The target is a dephospho-CoA kinase/protein folding accessory domain-containing protein from Jeotgalicoccus.

Target sequence: MSINQFNINIKDKYIAQAFEILNFFKSIIIEVHHIGSSKLAKIPYSCDMDILFIVKSYDDVRNLADILIAEGYVQINHFTDYFRDDMVMRKVVDGQVINMIFMSSASYKKEDILACTEHLVENEEYFRDFKNLKRSFLKDEVTEAEYDERKYQLFQMMKGEGDHSTSV

Starting minibinder: MLSESERRRRRERAESFYRLMKIFINLFRSAFAGVDDDPEDEFVDEIDSIDFDPDMDEDEAFDALEEAFRRFLDEYDRR

Predicted structure:
Amino acid sequence: MSINQFNINIKDKYIAQAFEILNFFKSIIIEVHHIGSSKLAKIPYSCDMDILFIVKSYDDVRNLADILIAEGYVQINHFTDYFRDDMVMRKVVDGQVINMIFMSSASYKKEDILACTEHLVENEEYFRDFKNLKRSFLKDEVTEAEYDERKYQLFQMMKGEGDHSTSV
Amino acid sequence: MLSESERRRRRERAESFYRLMKIFINLFRSAFAGVDDDPEDEFVDEIDSIDFDPDMDEDEAFDALEEAFRRFLDEYDRR
Repeated sequence: MSINQFNINIKDKYIAQAFEILNFFKSIIIEVHHIGSSKLAKIPYSCDMDILFIVKSYDDVRNLADILIAEGYVQINHFTDYFRDDMVMRKVVDGQVINMIFMSSASYKKEDILACTEHLVENEEYFRDFKNLKRSFLKDEVTEAEYDERKYQLFQMMKGEGDHSTSV
Repeated sequence: MLSESERRRRRERAESFYRLMKIFINLFRSAFAGVDDDPEDEFVDEIDSIDFDPDMDEDEAFDALEEAFRRFLDEYDRR
């Protein structure tokens, strides 16, 4: 599979998954973002697809869970410390792991996540670290739980460097 | 002549349609971020040209926008 065909396939999968959620919840979803490492489809590695849904309120998020579970999604009760206050739903489609993160529009984290994704694209050292982590996961040198936690530790490190001029 | 309640209903449906347009624009922007020839402005022009029927409910408006999005995506992929 060429890099161009891989990028087309990733985009199509993201759009299909986004539409599935929007068909259920268009009245409470206000933004949909493709985030995380799958956004970096410059290298044809298998990776999780992380999709960020911004919702009107946390009460709306709670109401999504039962519907999504009935549709075959699995709620991840402890995904990472970074997303502790958010609802994370996971499913697997044709071997692709998809993590759907539902976050309130009141959350301060949206802009940080979007900025961190941009840093991954632009920073060769962070890209290399992520690629090495993923390689370790594919070789069974780290567990899925360790991979998920370490992935978002890299995001936190990137956030710290992007904001390192601030003493607070 | 439309009654006040009919004018209010039509205004509410138009507002719902514009909210859905913003969702589809955000979805499009996220899907095409980083593409060298970014087609976002072209997509926005296309969905802005949709003949909005003030009698459409939210599901019908969503379906119209989804159809436009999928049609645009199919056309773009053929380029």

Every structure and outcome here is a computed prediction, and none is a lab measurement.

## Trial 1: I23W

Owing to I23W, the complex is predicted to weaken relative to the template, meaning the best design so far. I23, on binder helix 1, rests against the target's L22 and I30. With tryptophan, the binder has no reliable placement, perhaps because the double ring is too bulky. The template keeps I23.

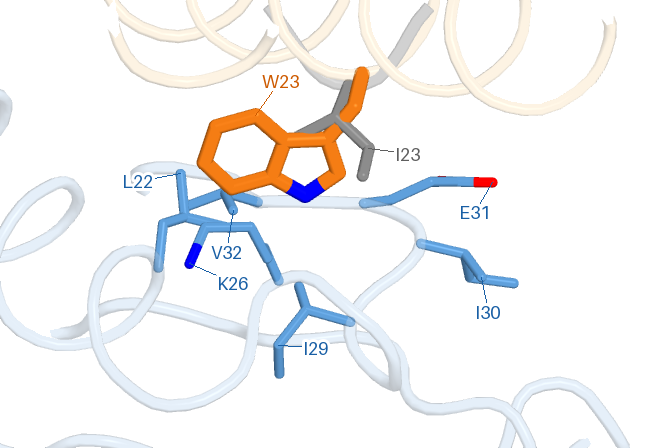
I23W overlaid on the template's pose near target L22 and I30, with the old side chain gray, the new one orange and target residues blue. These views use one predicted model apiece and draw its polar contacts as dashes; the discussion ignores those that don't recur across predictions.

## Trial 2: F24K

Compared with the template, the predicted binding outcome for F24K is a loss. F24, also on helix 1, lies against the target's F19, while the lysine variant cannot be placed with confidence. A charge probably suits this oily contact poorly, and the replacement is dropped.

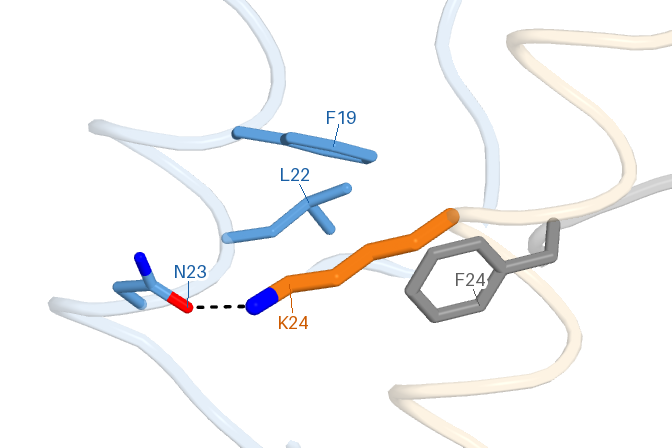
F24K beside target F19, L22 and N23.

## Trial 3: E66K

For E66K, the prediction is a gain of affinity. Both side chains reach from helix 3 to the target's F19, but lysine also hydrogen bonds to target N23. That bond may explain the gain, even though binder S30 loses one to target Y14. K66 joins the template.

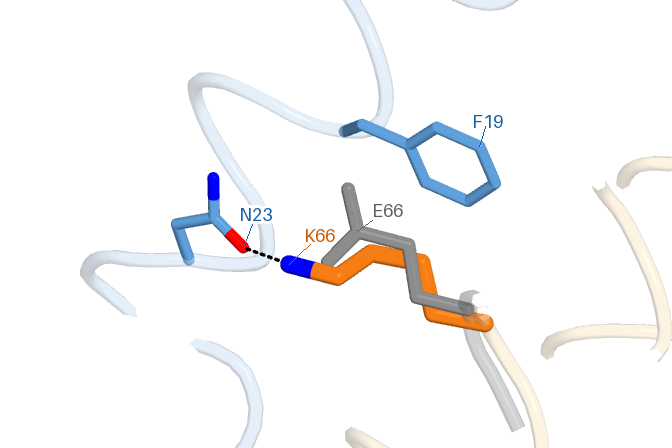
E66K with target F19 and N23.

## Trial 4: A33E

With A33E, the complex is expected to hold about as before. This loop alanine only grazes the target's K39, whereas glutamate leans on it and forms a salt bridge. Elsewhere, binder E58 loses touch with target S27. The changes may offset each other, and A33 stays.

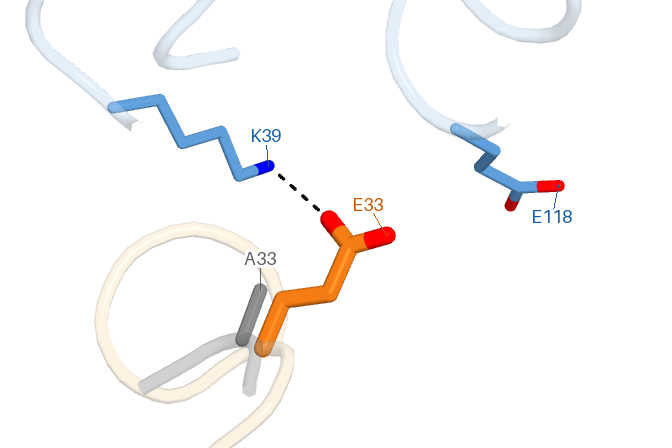
A33E near target K39 and E118.

## Trial 5: I23G

Against the template, I23G brings a large loss in predicted binding. Glycine removes the side chain that meets the target's L22 and I30, and no convincing complex emerges. Lost packing and a floppier helix are both plausible causes, and the template is unchanged.

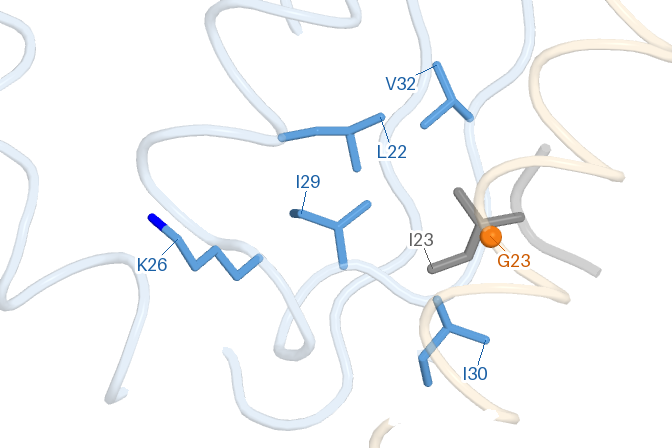
I23G facing target L22, I30 and V32.

## Trial 6: F24L

The prediction for F24L is a large gain of affinity. Leucine preserves the contact with the target's F19, while binder L27 gains target A18 and binder F62 gains target F19. A smaller side chain that is still hydrophobic may let its neighbours settle closer. L24 is carried forward with K66.

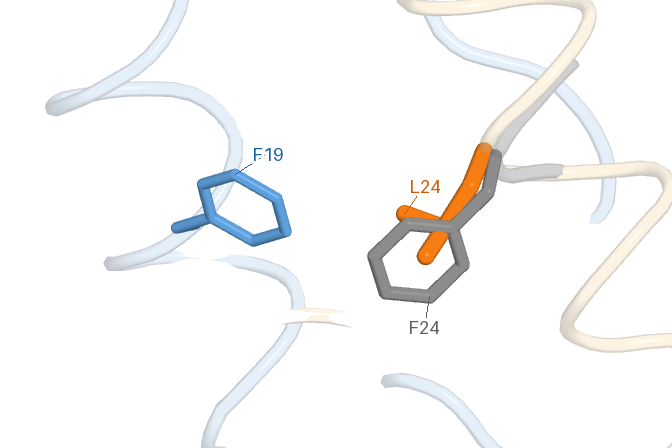
F24L next to target F19.

## Trial 7: L27W

L27W weakens the modelled complex sharply. L27, on helix 1, nestles among the target's Y14, A18 and V32, and tryptophan leaves the binder's position uncertain. The site probably cannot accommodate a broad, rigid ring, so leucine remains.

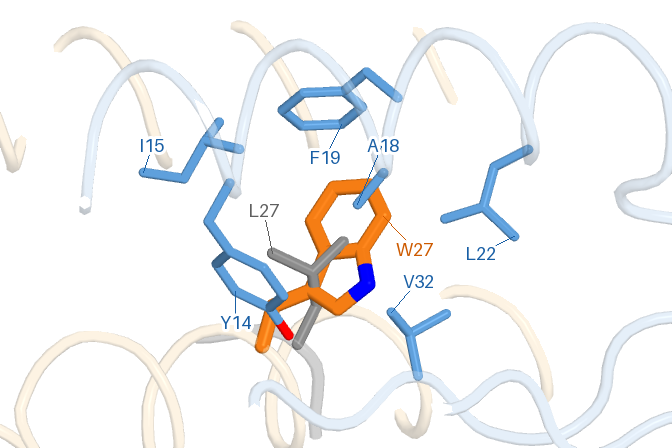
L27W among target Y14, A18 and V32.

## Trial 8: E58L

Relative to the template, the computed binding outcome for E58L is a heavy loss. E58, on helix 3, touches the target's K26, and leucine keeps that contact while adding target S27. The contacts do not explain the drop, though removing a negative charge beside a lysine may matter. E58 is retained.

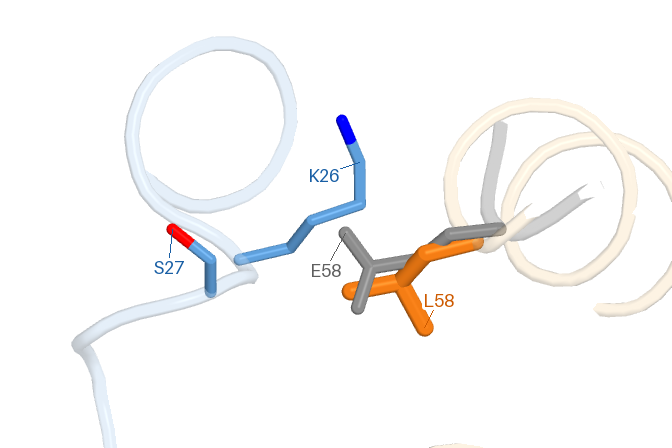
E58L alongside target K26 and S27.

## Trial 9: A33G

For A33G, predicted affinity falls steeply. The loop's faint contact with target K39 disappears. Binder S30 regains its hydrogen bond to target Y14, but binder D77 loses a salt bridge to target K11. That loss or a looser loop could be responsible, and the template keeps alanine.

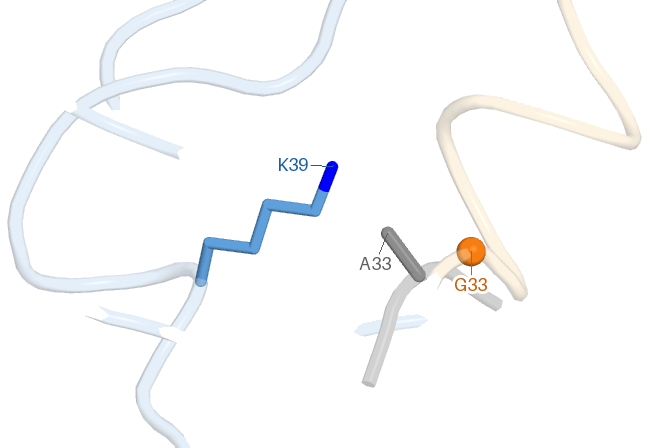
A33G near target K39.

## Trial 10: R79Q

R79Q leaves the modelled complex about as strong as before. Neither arginine nor glutamine makes lasting contact with the target from the binder's C-terminus, which probably explains the indifference. Binder S30 picks up a backbone hydrogen bond to target K39 without evident benefit, and R79 stays.

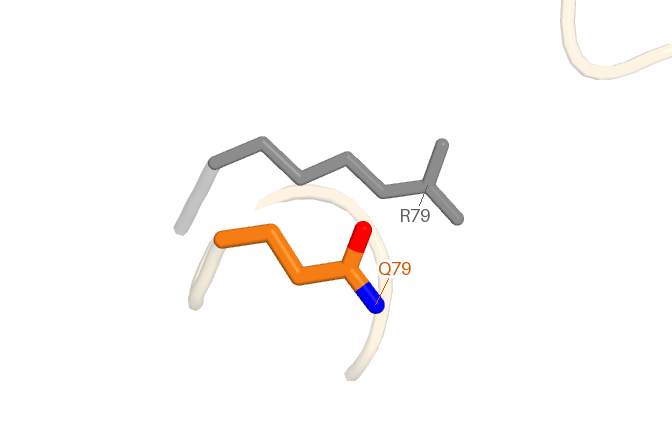
R79Q, with no target residue close enough to draw.

## Trial 11: L27H

Set against the template, L27H is a large loss for predicted binding. Leucine's contacts with target Y14, A18 and V32 give way to a complex with no dependable arrangement. Histidine is much smaller than tryptophan, so the two results together suggest that shape or polarity matters here, beyond size. L27 is kept.

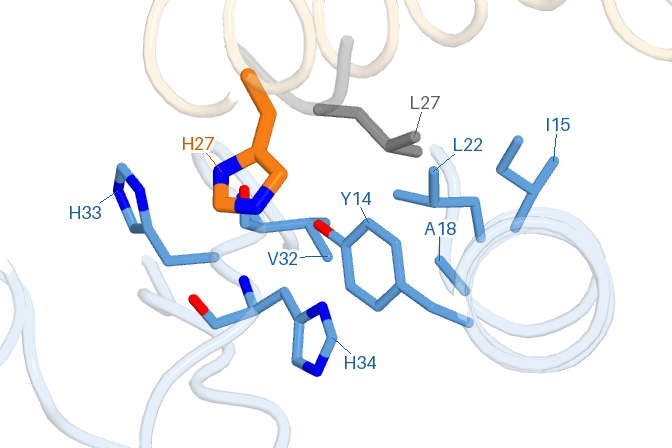
L27H surrounded by target Y14, A18 and V32.

## Trial 12: G34D

The expected result of G34D is a loss of affinity. This loop glycine has no consistent target partner, while aspartate just brushes the target's K39 and L40. The salt bridge from binder D77 to target K11 also vanishes. The loop may need a backbone shape that glycine adopts more easily, and G34 remains.

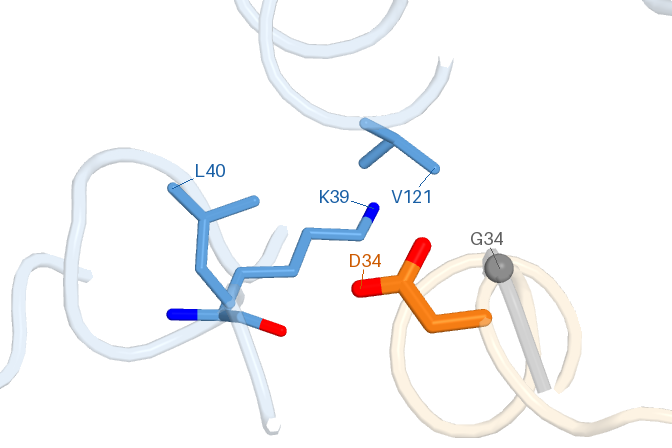
G34D near target K39, L40 and V121.

## Trial 13: I23R

Owing to I23R, the complex is predicted to weaken greatly. Arginine brings a long, charged side chain to the spot against target L22 and I30, and the binder finds no trustworthy position. With tryptophan and glycine also losing, the site seems to favor a medium-sized hydrophobic residue. Isoleucine stays.

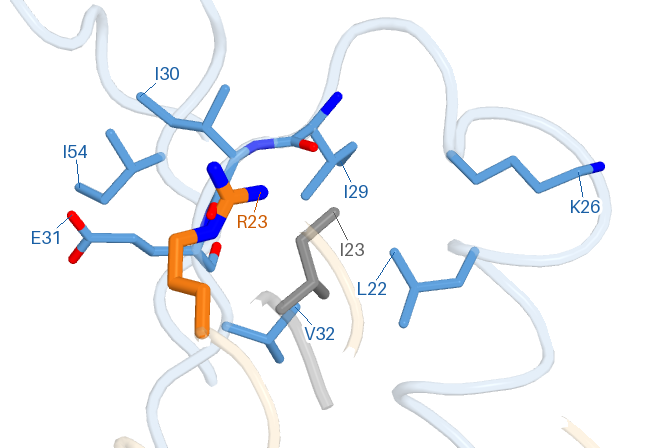
I23R overlaid on the template's pose near target L22, I30 and V32.

## Trial 14: F62E

Compared with the template, F62E produces a major loss in computed binding. From helix 3, F62 spans the target's F19, L22, N23 and K26. The glutamate variant has no clear binding arrangement, probably because a small charged group cannot cover that surface as the ring does. The replacement is discarded.

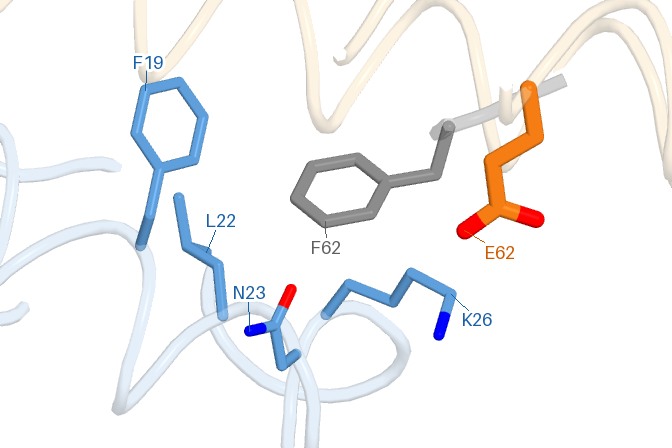
F62E overlaid on the template's pose beside target F19, L22, N23 and K26.

## Trial 15: N26I

For N26I, predicted affinity rises. Binder N26, on helix 1, only skims the target's strand residues E31 and V32, whereas isoleucine sits against E31. It may be using the nonpolar stem of that glutamate, and it also tends to suit a helix better than asparagine. I26 enters the template.

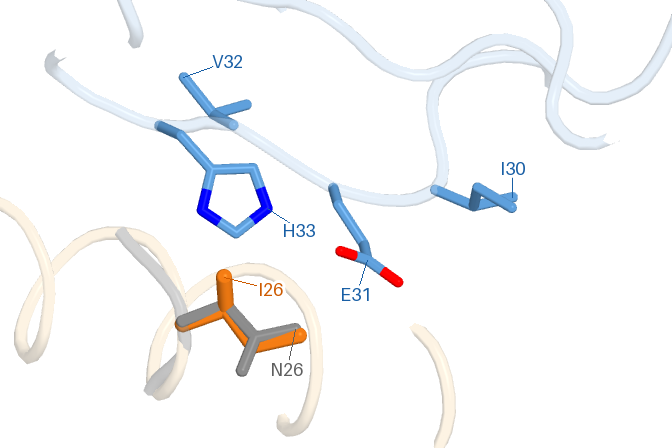
N26I opposite target E31 and V32.

## Trial 16: S30D

With S30D, the complex is predicted to hold much as before. On helix 1, aspartate keeps serine's contact with target Y14 and its hydrogen bond to the backbone of target H34. It shifts its packing from target H33 to H34 and adds a salt bridge to target K39.

Elsewhere, binder I23 gains target V32 and binder E58 gains target S27, but binder L20, I26 and D77 lose their respective links to target K26, E31 and K11. The trade appears even, and S30 stays.

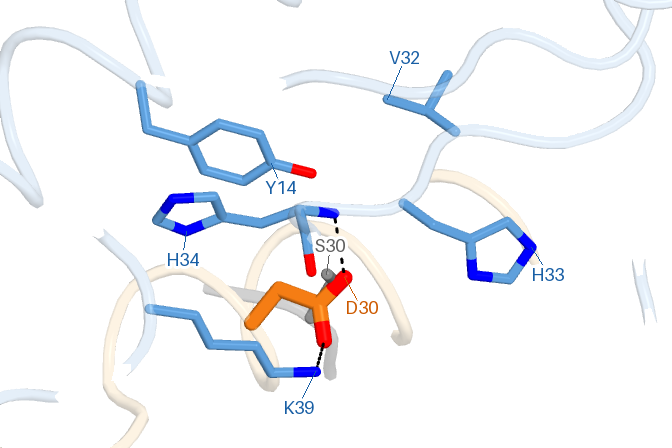
S30D with target Y14, H33, H34 and K39.

## The resulting design

The best design carries F24L, N26I and E66K. Its interface is modelled with confidence, and it is predicted to bind far better than the starting minibinder.

Final sequence: MLSESERRRRRERAESFYRLMKILIILFRSAFAGVDDDPEDEFVDEIDSIDFDPDMDEDEAFDALKEAFRRFLDEYDRR

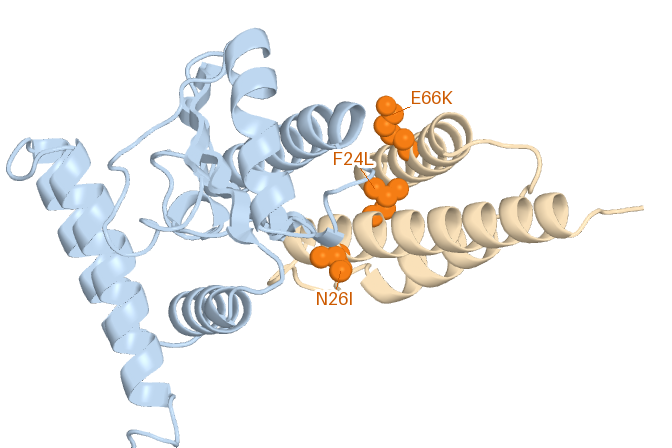
The final complex, with the target pale blue, the binder pale orange and the side chains from F24L, N26I and E66K as orange spheres.

## What this target wants

The predictions favor a closely fitted hydrophobic face. On binder helix 1, that means medium-sized aliphatic side chains: I23 against target L22 and I30, L24 against target F19, I26 against target E31, and L27 against target Y14, I15 and A18. On helix 3, they favor keeping the F62 ring over target F19 and L22.

Around that core, they favor binder K66 reaching target N23 and binder E58 beside target K26. The binder loop does as well or better with A33 and G34 left alone, and new salt bridges to target K39 bring no clear predicted benefit. The replacements to avoid are charges at binder positions 23, 24 and 62, tryptophan at 23 or 27, histidine at 27, glycine at 23 or 33, aspartate at 34, and leucine at 58.